Antibody variants against a Leifsonia TfoX N-terminal domain protein

The surface covered by our antibody was made of a helix near the target's N-terminus, the loop following it, and part of a helix near the C-terminus. It offered a mixture of acidic side chains and small nonpolar ones. The target was a TfoX N-terminal domain-containing protein from Leifsonia, and the binder was an Fv, a pair of heavy and light variable domains. Every structure and binding outcome here was predicted by computer, and none was measured.

The target sequence: MLTVRERFDDIVAAFVGLPGVTPPIAAGPRRFGSDAVRVNGSVFCMISSGERFVVKLPAQRVDELIAASTGEPFRAGRKSPMRQWLVVTDTAPGIWEALAQEAYEFTAGERG

The starting design: VH: EVTLKESGPALVKPTQTLTLTCTFSGFSLSTFHTGVGWIRQPPGKALEWLANIWWNDKIYYNPSLKNRLTISKDTSKNQVVLTMTNMDPVDTATYYCARSLNGLLMVWGQGTMVTVSS VL: DIQMTQSPSSLSASVGDRVTITCLASEDINNRLAWYQQKPGKAPKLLIYAGAQLLSGVPSRFSGSGSGTDYTLTISSLQPEDFATYYCQQGNRSSSTFGGGTKVEIK

Computed backbone of the complex, before any changes:
Amino acid sequence: MLTVRERFDDIVAAFVGLPGVTPPIAAGPRRFGSDAVRVNGSVFCMISSGERFVVKLPAQRVDELIAASTGEPFRAGRKSPMRQWLVVTDTAPGIWEALAQEAYEFTAGERG
Amino acid sequence: EVTLKESGPALVKPTQTLTLTCTFSGFSLSTFHTGVGWIRQPPGKALEWLANIWWNDKIYYNPSLKNRLTISKDTSKNQVVLTMTNMDPVDTATYYCARSLNGLLMVWGQGTMVTVSS
Amino acid sequence: DIQMTQSPSSLSASVGDRVTITCLASEDINNRLAWYQQKPGKAPKLLIYAGAQLLSGVPSRFSGSGSGTDYTLTISSLQPEDFATYYCQQGNRSSSTFGGGTKVEIK
């Protein structure tokens, strides 16, 4: 059984070979995005401070996934959820990779 | 837990065809960016990559060996098969399969020793 | 085809020593560089990928550095379990090349 960090290692390994992708920042003080994978400088997935996998998706897609019980709102310590971010709670094999792919495509396409 | 295991003959005669099967568990070849690679290592020598097969059915071979290699997968059985033709004593090696994520060999099988001898 | 020149081919060191292993690529590989550890009779284990990314569970005494064509694996304080052969690897989906290996031995 993979831990959250081990499963995130797989996500990083799977995506760093794609165009424009950069891995998490290696060391330093923990900040938003310290455990994040970026495409063209923008975060598309990460591990939050609570050891949860978080992806960036269009707000409507986030709402759909919450309604389907695939994830829950990401608050980043705020009272109100961040609209384009989903905490992935579904543990099924392959779900993180599929949602990370959607997030990559969404984030890479924002300037395209 | 991700595991892989190589199976096939321990002894092959020169000119024969080697067939190796990688049986794995804990992941699926339908997962994005996931593949299985084959690597060999002659006794006391360096690692040499042989082939990769990917979730999207793409296949790549080491150019120096491509005319001798064939790789295939059966996703429903969690198996990948490597075939290498015209075996020669210089092909004596431990053969590994590994779960690959974009070329990174995340988890390796234990390896299987194949000796090519008369 | 990309060539990977790994040096030294072997070294002798004591527990507690700082060990440095280098890998030179024949062309810019854009941090597509991994380091593996292999103990006798065992399969290799991935330690570091993307030049400097340490896998979860790998001791922090291991670090990777470098860019472009020049990459380095450093063990800051060698432990008894670190005596092994180390390989660098560059690769992507379509190809892979390993360095020749560095055997790290006692003394």
């Amino acid at each position: 059984m993979l831990t959250v960090r081990e499963r995130f290692d797989d996500i990083v390994a799977a995506f760093v070979g794609l165009p424009g992708v950069t891995p998490p920042i290696a060391a330093g003080p923990r900040r938003f995005g310290s455990d994040a994978v970026r495409v063209n400088g923008s975060v598309f997935c990460m591990i939050s401070s609570g050891e949860r996998f978080v992806v960036k998706l269009p707000a409507q897609r986030v709402d759909e996934l919450i309604a389907a019980s695939t994830g829950e709102p990401f608050r980043a310590g705020r009272k109100s959820p961040m609209r384009q971010w989903l905490v992935v709670t579904d543990t099924a094999p392959g779900i993180w990779e599929a949602l990370a792919q959607e997030a990559y495509e969404f984030t890479a396409g924002e300037r395209g | 837990e991700v595991t892989l295991k190589e199976s096939g003959p321990a002894l092959v005669k020169p000119t024969q065809t080697l067939t190796l099967t990688c049986t794995f568990s804990g992941f699926s070849l339908s997962t994005f960016h996931t593949g299985v690679g084959w690597i060999r290592q002659p006794p006391g020598k360096a690692l040499e990559w042989l082939a990769n097969i990917w979730w999207n059915d793409k296949i790549y071979y080491n150019p120096s060996l491509k005319n001798r290699l064939t790789i295939s997968k059966d996703t429903s059985k969690n198996q990948v098969v490597l075939t290498m033709t015209n075996m020669d004593p210089v092909d004596t090696a431990t053969y590994y399969c590994a779960r690959s994520l974009n070329g990174l060999l995340m988890v390796w099988g234990q390896g299987t020793m194949v000796t090519v001898s008369s | 085809d990309i060539q990977m020149t790994q040096s030294p081919s072997s070294l002798s060191a004591s527990v507690g020593d700082r060990v440095t292993i280098t890998c030179l690529a024949s062309e810019d590989i854009n941090n597509r560089l991994a380091w593996y550890q292999q103990k006798p009779g065992k399969a290799p284990k991935l330690l570091i990928y993307a030049g400097a990314q340490l896998l979860s569970g790998v001791p922090s005494r291991f670090s990777g550095s470098g860019s472009g064509t020049d990459y380095t694996l450093t063990i800051s304080s060698l432990q008894p379990e670190d005596f092994a052969t180390y390989y660098c690897q560059q690769g992507n989906r379509s190809s892979s090349t390993f360095g020749g290996g560095t055997k790290v031995e006692i003394k």

I will mark the antibody's heavy and light chains with H: and L:, and leave target residues without a prefix. Numbers run sequentially along each chain and follow no antibody scheme.

At the start, CDR-H3 lay over D10, A13 and A14 on the first helix, while CDR-H1 reached from the end of that helix across to E97, A98 and Q101 on the other. CDR-L2 and a neighboring framework residue covered R5, D9, V12 and the loop prolines P23 and P24. Each variant was made from the best design so far and compared with it.

Variant 1. With L:Y49R/A50Q, the antibody ended up binding far worse in the prediction. The framework residue L:Y49 had rested against V12, while L:A50, in CDR-L2, had no stable partner. The model could not place this variant reliably, so there were no new contacts to inspect. Long polar side chains may have suited the nonpolar surface around V12 poorly, but I could not assign the loss to either mutation.

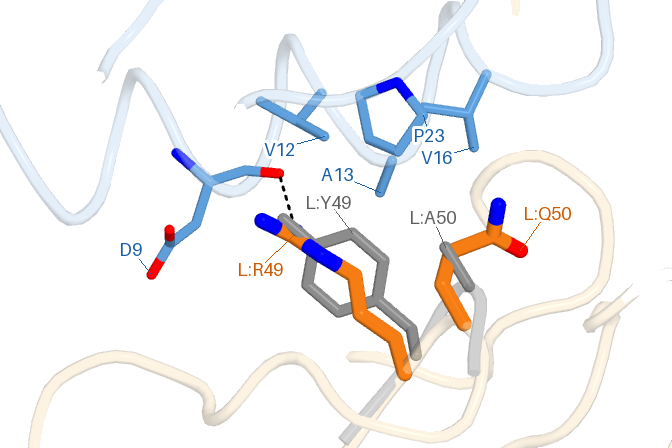
L:Y49R/A50Q beside D9, V12, A13, V16 and P23, with old side chains in gray, new ones in orange and target residues in blue. Here and below, any dashes link polar atoms that lie close in one sampled model; a bond that most other predictions lack is treated as absent in the text.

Variant 2. According to the structural model, H:F32V increased binding to the target. The phenylalanine in CDR-H1 had lain against A98 and Q101, and the valine touched E97 instead. A compact, branched side chain may have fitted more easily beside this helix, although the contacts alone did not explain the gain. The valine was carried forward.

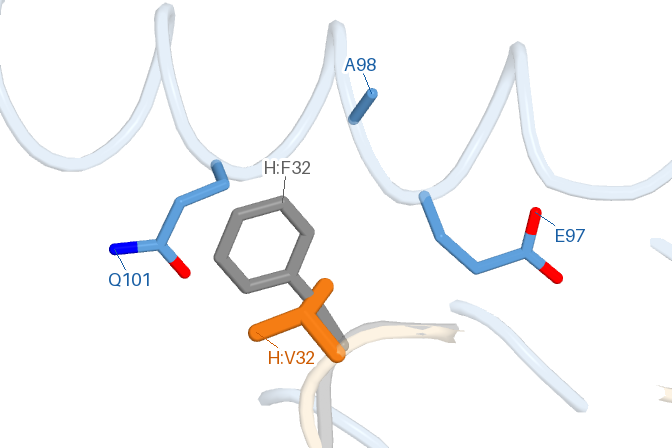
H:F32V with the target's E97, A98 and Q101.

Variant 3. Per the model, H:L101N/L:L55K probably enhanced recognition of the target, and both mutations were kept. In CDR-H3, the leucine had leaned on D10, A13 and A14; the asparagine stayed against the alanines and hydrogen-bonded to the D10 backbone. In CDR-L2, the lysine brought a positive charge near D9 but only grazed it, where the leucine had packed against it. H:M106 and L:Y49 also gained contact with D9, including a hydrogen bond from the tyrosine. More polar partners plausibly suited this acidic stretch, though this variant could not divide the credit.

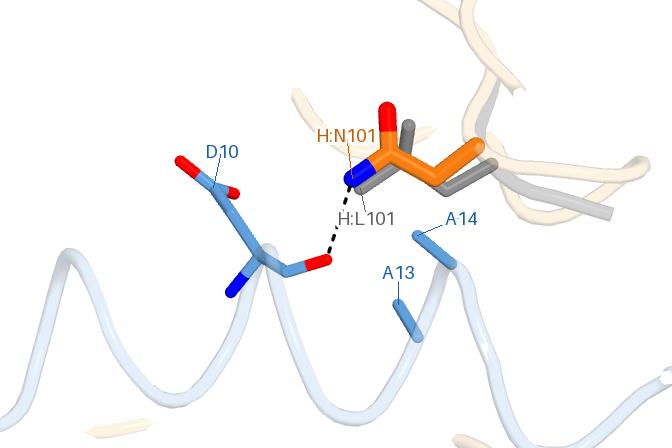
H:L101N alongside D10, A13 and A14 of the target.

Variant 4. In terms of predicted binding, H:T31A/R99Y made the antibody far inferior to the best design so far. The alanine in CDR-H1 still touched E97, as the threonine had. In CDR-H3, H:R99 had formed salt bridges with D10 and E97, whereas the tyrosine packed against D10 and hydrogen-bonded to it. I suspected the loss of positive charge between those carboxylates, but the mutations came together.

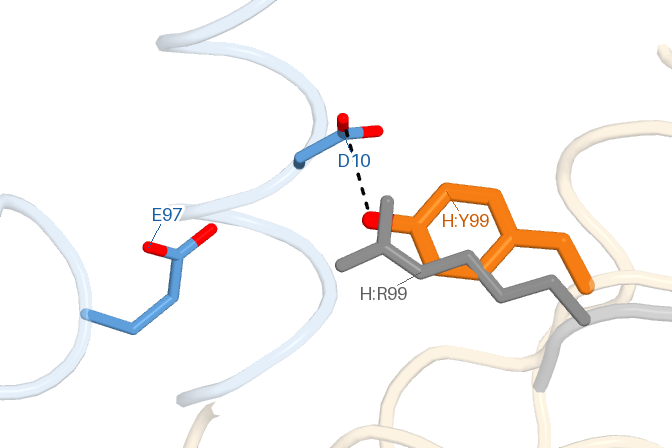
H:R99Y with the target's D10 and E97.

Variant 5. As for H:N102Y, the antibody came out with much weaker computed binding. This CDR-H3 asparagine had sat against A14 and hydrogen-bonded to its backbone. The tyrosine spread over A14, G17 and L18 but lost that bond. Backbone carbonyls near the end of a helix often lack partners, and broader packing apparently did not replace a well-placed amide.

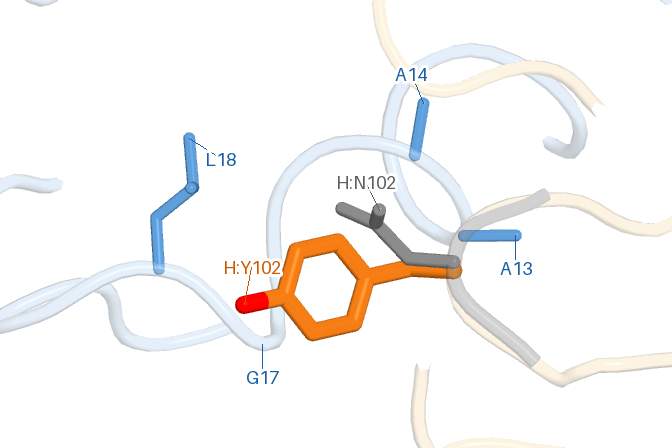
H:N102Y near target residues A13, A14, G17 and L18.

Variant 6. The structural model indicated that L:S56Q left binding essentially unaffected. The CDR-L2 serine had hydrogen-bonded to the R5 backbone and, through both its side chain and its backbone, to D9. Glutamine retained the packing against R5 and E6, but of those bonds only the one from its own backbone to D9. The hydroxyl therefore seemed dispensable, though with nothing gained, the serine stayed.

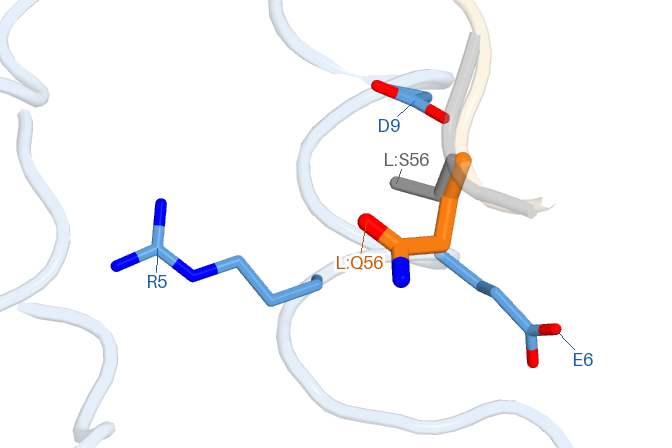
L:S56Q beside the target's R5, E6 and D9.

Variant 7. By the model's account, L:Y49K probably impaired recognition of the target. The tyrosine had stretched across D9, V12 and A13, with a hydrogen bond to D9. Lysine still touched D9 and V12 and formed a salt bridge with D9, but it lost A13. Even beside an aspartate, a complementary charge seemed to be worth less here than a broad ring with a polar tip.

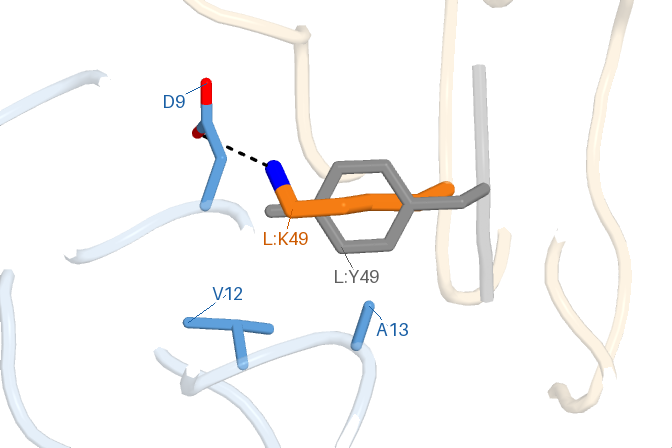
L:Y49K with D9, V12 and A13 of the target.

Variant 8. For binding the target, H:T31G was expected to be inferior to the best design so far. The threonine had rested on E97, and glycine made no lasting contact. Removing the side chain may have cost some packing, or glycine's extra backbone freedom may have loosened CDR-H1.

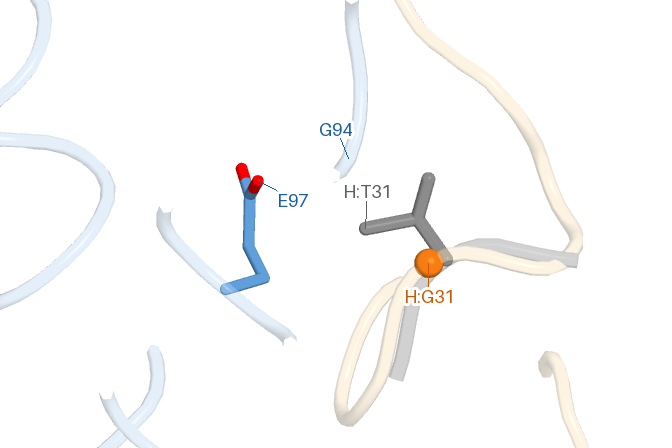
H:T31G near the target's G94 and E97.

Variant 9. With L:N31Y, the antibody ended up binding better in the model. The CDR-L1 asparagine had made no consistent contact, whereas the tyrosine reached P23. Aromatic rings often pack well against proline, which offered a likely explanation. The surroundings shifted too: L:Q53 moved its packing from P23 to P24, L:K55 settled against D9, and H:N101 gained a hydrogen bond to the D10 side chain, while L:S56 lost its bond to the R5 backbone. This became the best design so far.

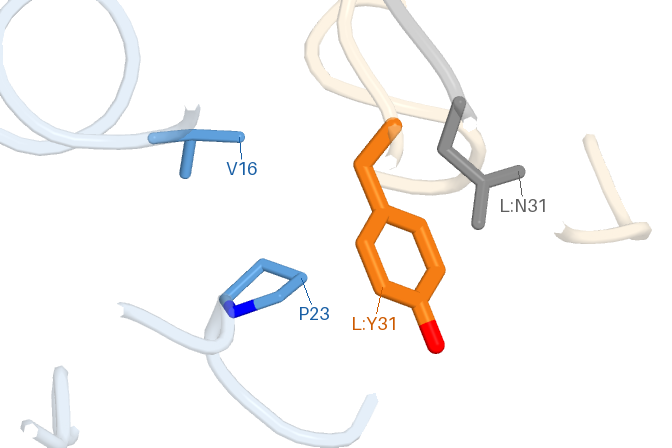
L:N31Y alongside target residues V16 and P23.

Variant 10. According to the structural model, H:N102D sharply decreased binding. Aspartate stayed against A14, but its hydrogen bond went to the backbone of G17 instead of A14. Among other shifts, L:Y31 left P23, L:K55 lost its packing against D9, and H:N101 lost its bond to the D10 side chain. Aspartate has nearly the shape of asparagine, but its charged side chain cannot donate a hydrogen bond. As with tyrosine here, the missing bond to A14 was a plausible cause.

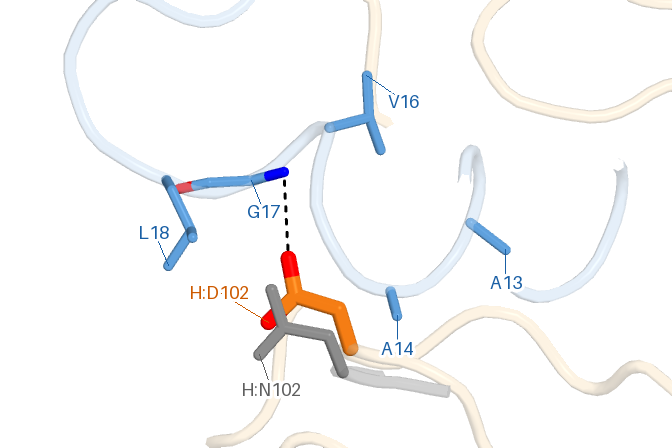
H:N102D with the target's A13, A14, V16, G17 and L18.

Variant 11. Per the model, H:T31L probably left recognition of the target intact. The threonine had by now been packing against G94 and E97, and leucine only brushed them. Close packing thus seemed unnecessary here, which made flexibility the likelier explanation for the earlier glycine result. The threonine was retained.

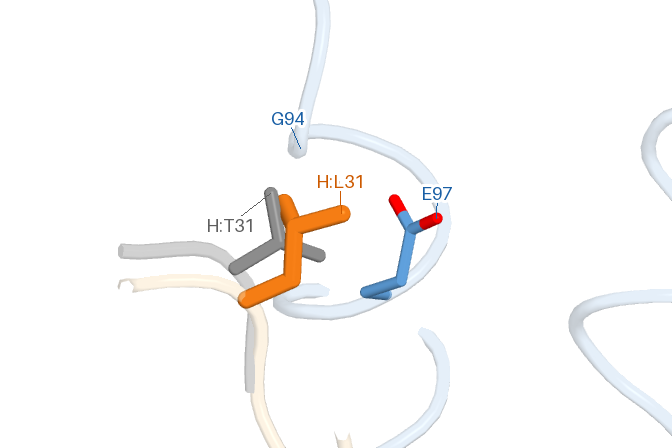
H:T31L beside G94 and E97 of the target.

Variant 12. In terms of modelled binding, H:R99L presumably left the antibody inferior to the best design so far. The arginine's salt bridge with D10 disappeared, leucine found no stable partner, and H:N101 lost its bond to the D10 side chain. This single mutation supported the idea that D10 was best met by a positive charge.

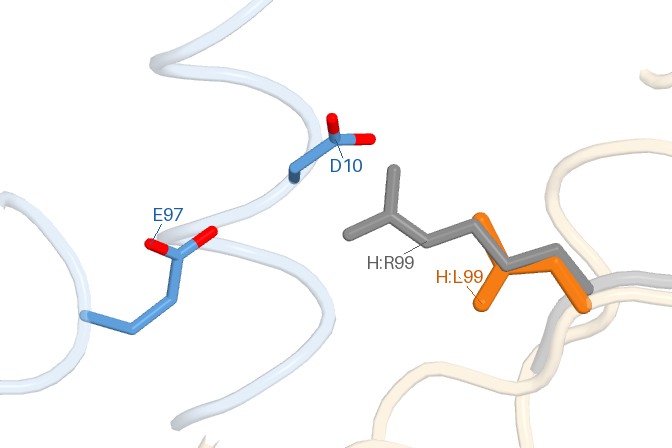
H:R99L near target residues D10 and E97.

Variant 13. As for H:N101L, which restored the starting residue, the antibody was predicted to bind worse. Leucine covered D10, A13 and A14 but could not reproduce the asparagine's hydrogen bonds to the backbone and side chain of D10. H:M106 also lost touch with D9, and H:T31 with G94. Because L:K55 stayed in place, this comparison isolated a benefit of the asparagine, probably from its hydrogen bonding.

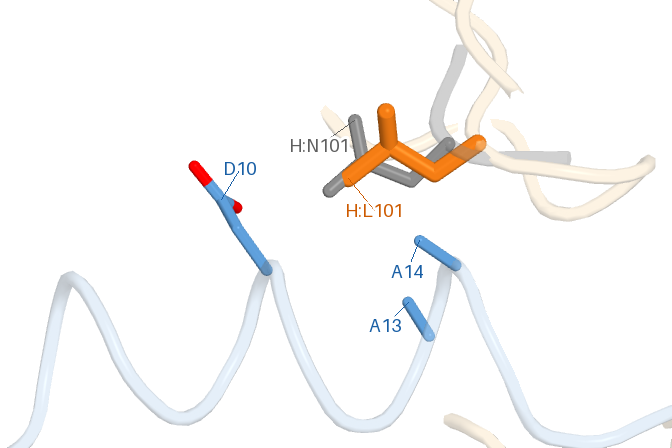
H:N101L with the target's D10, A13 and A14.

Variant 14. In the structural model, H:M106F/L:Y31N greatly decreased binding. The CDR-H3 methionine had lain against D9 and A13, and the tyrosine against P23, but no trustworthy arrangement emerged for the new complex. Undoing L:N31Y presumably cost something, and a rigid ring may have fitted the helix less well than flexible methionine. Their shares of the loss remained unknown.

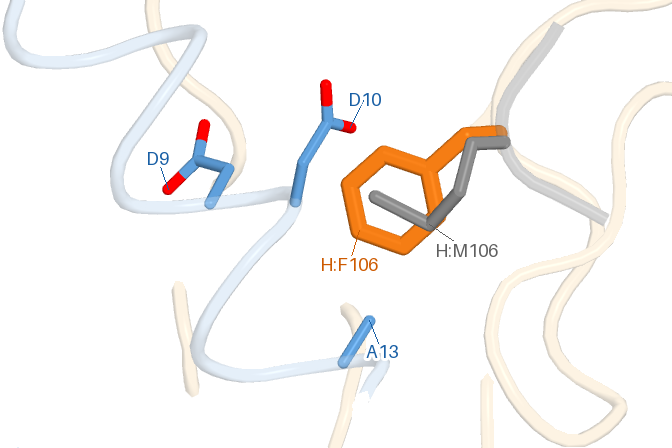
H:M106F alongside target residues D9, D10 and A13.

Variant 15. The model suggested that L:Y31F probably preserved recognition of the target. Phenylalanine rested on P23 as tyrosine had, which pointed to the ring as the useful part and the hydroxyl as optional. The best design so far kept its tyrosine.

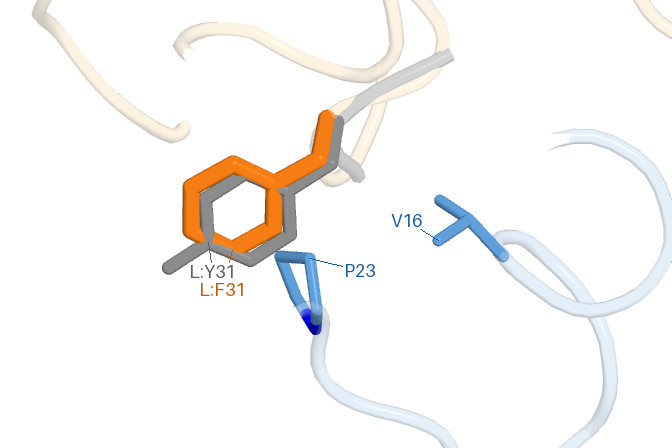
L:Y31F beside the target's V16 and P23.

Variant 16. In computed binding, H:V32K/L:Y49K fell far below the best design so far. The valine had touched E97, and the tyrosine D9, V12 and A13. Although each lysine replaced a residue beside an acidic group, the model gave no dependable placement for the antibody. L:Y49K had already been unfavorable alone; H:V32K may have added to the loss, but it was not tested separately.

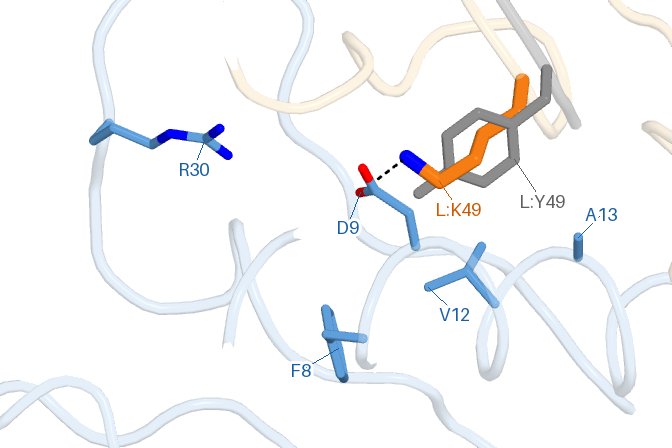
L:Y49K with target residues F8, D9, V12, A13 and R30.

Variant 17. With H:H33F, the antibody ended up with far weaker predicted binding. The CDR-H1 histidine had nestled against A14, F15 and L18 while hydrogen-bonding to Q101, thereby bridging the helices. Phenylalanine touched all the same residues but could not make the bond. I inferred that this site needed the polar ring nitrogen as well as a flat surface.

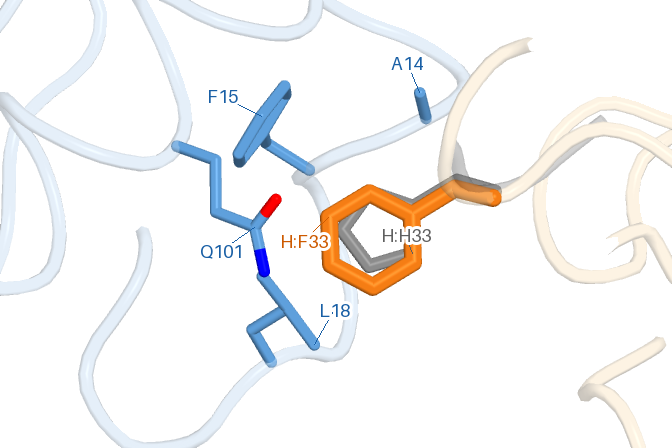
H:H33F among the target's A14, F15, L18 and Q101.

Variant 18. According to the structural model, L:Y31N/Q53Y decreased binding by a wide margin. L:N31 no longer reached P23. In CDR-L2, L:Y53 kept the glutamine's hydrogen bond to the P24 backbone and extended its packing from P24 to P23, I25 and A26. Elsewhere, L:Y49 lost its packing against D9, H:N101 its bond to the D10 side chain, and H:T31 its contact with G94. Wider coverage of the loop apparently did not offset these losses, although the effect of L:Q53Y alone remained unresolved.

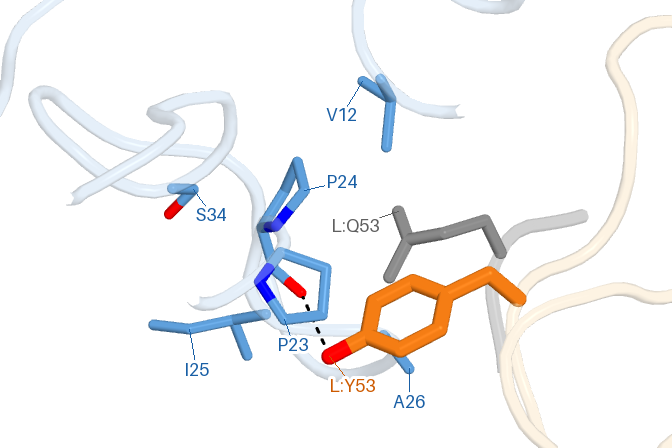
L:Q53Y near the target's V12, P23, P24, I25 and A26.

The best design overall was variant 9, which carried H:F32V/L101N and L:N31Y/L55K. It was predicted to bind far better than the start, and its interface was modelled with confidence.

Its sequence: VH: EVTLKESGPALVKPTQTLTLTCTFSGFSLSTVHTGVGWIRQPPGKALEWLANIWWNDKIYYNPSLKNRLTISKDTSKNQVVLTMTNMDPVDTATYYCARSNNGLLMVWGQGTMVTVSS VL: DIQMTQSPSSLSASVGDRVTITCLASEDINYRLAWYQQKPGKAPKLLIYAGAQLKSGVPSRFSGSGSGTDYTLTISSLQPEDFATYYCQQGNRSSSTFGGGTKVEIK

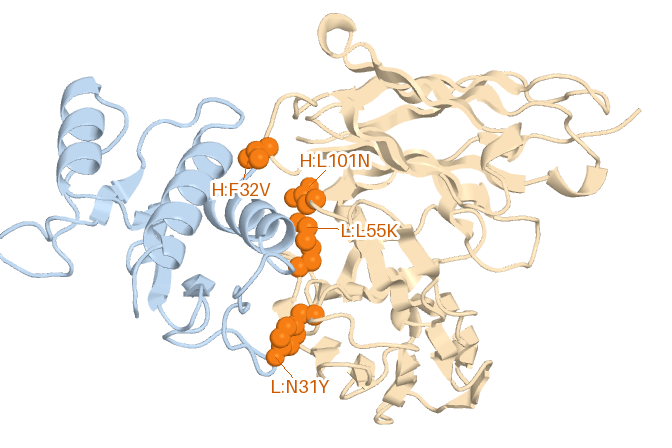
The whole final complex, with the target in pale blue, the binder in pale orange and side chains that differ from the start as orange spheres.

So what did this target want from a binder? Along the first helix, the predictions favored precisely placed polar groups: a positive charge at H:R99 and a small amide at H:N101 for D10, a neutral hydrogen-bond donor at H:N102 for the A14 backbone, and a polar ring at H:H33 reaching across to Q101. They also favored aromatic rings at L:Y49, over D9, V12 and A13, and at L:Y31, where phenylalanine served about equally well against P23. Valine was preferred to phenylalanine at H:V32. L:K55 formed a salt bridge with D9 in the final model and H:M106 lay against D9 and A13, but neither position was tested alone.

H:T31 tolerated leucine and L:S56 tolerated glutamine. The predictions argued against glycine at H:T31, lysine at L:Y49 and removing the charge of H:R99. Above all, they argued against giving up the hydrogen bonds of H:H33 and H:N102, even for side chains of similar shape or broader reach.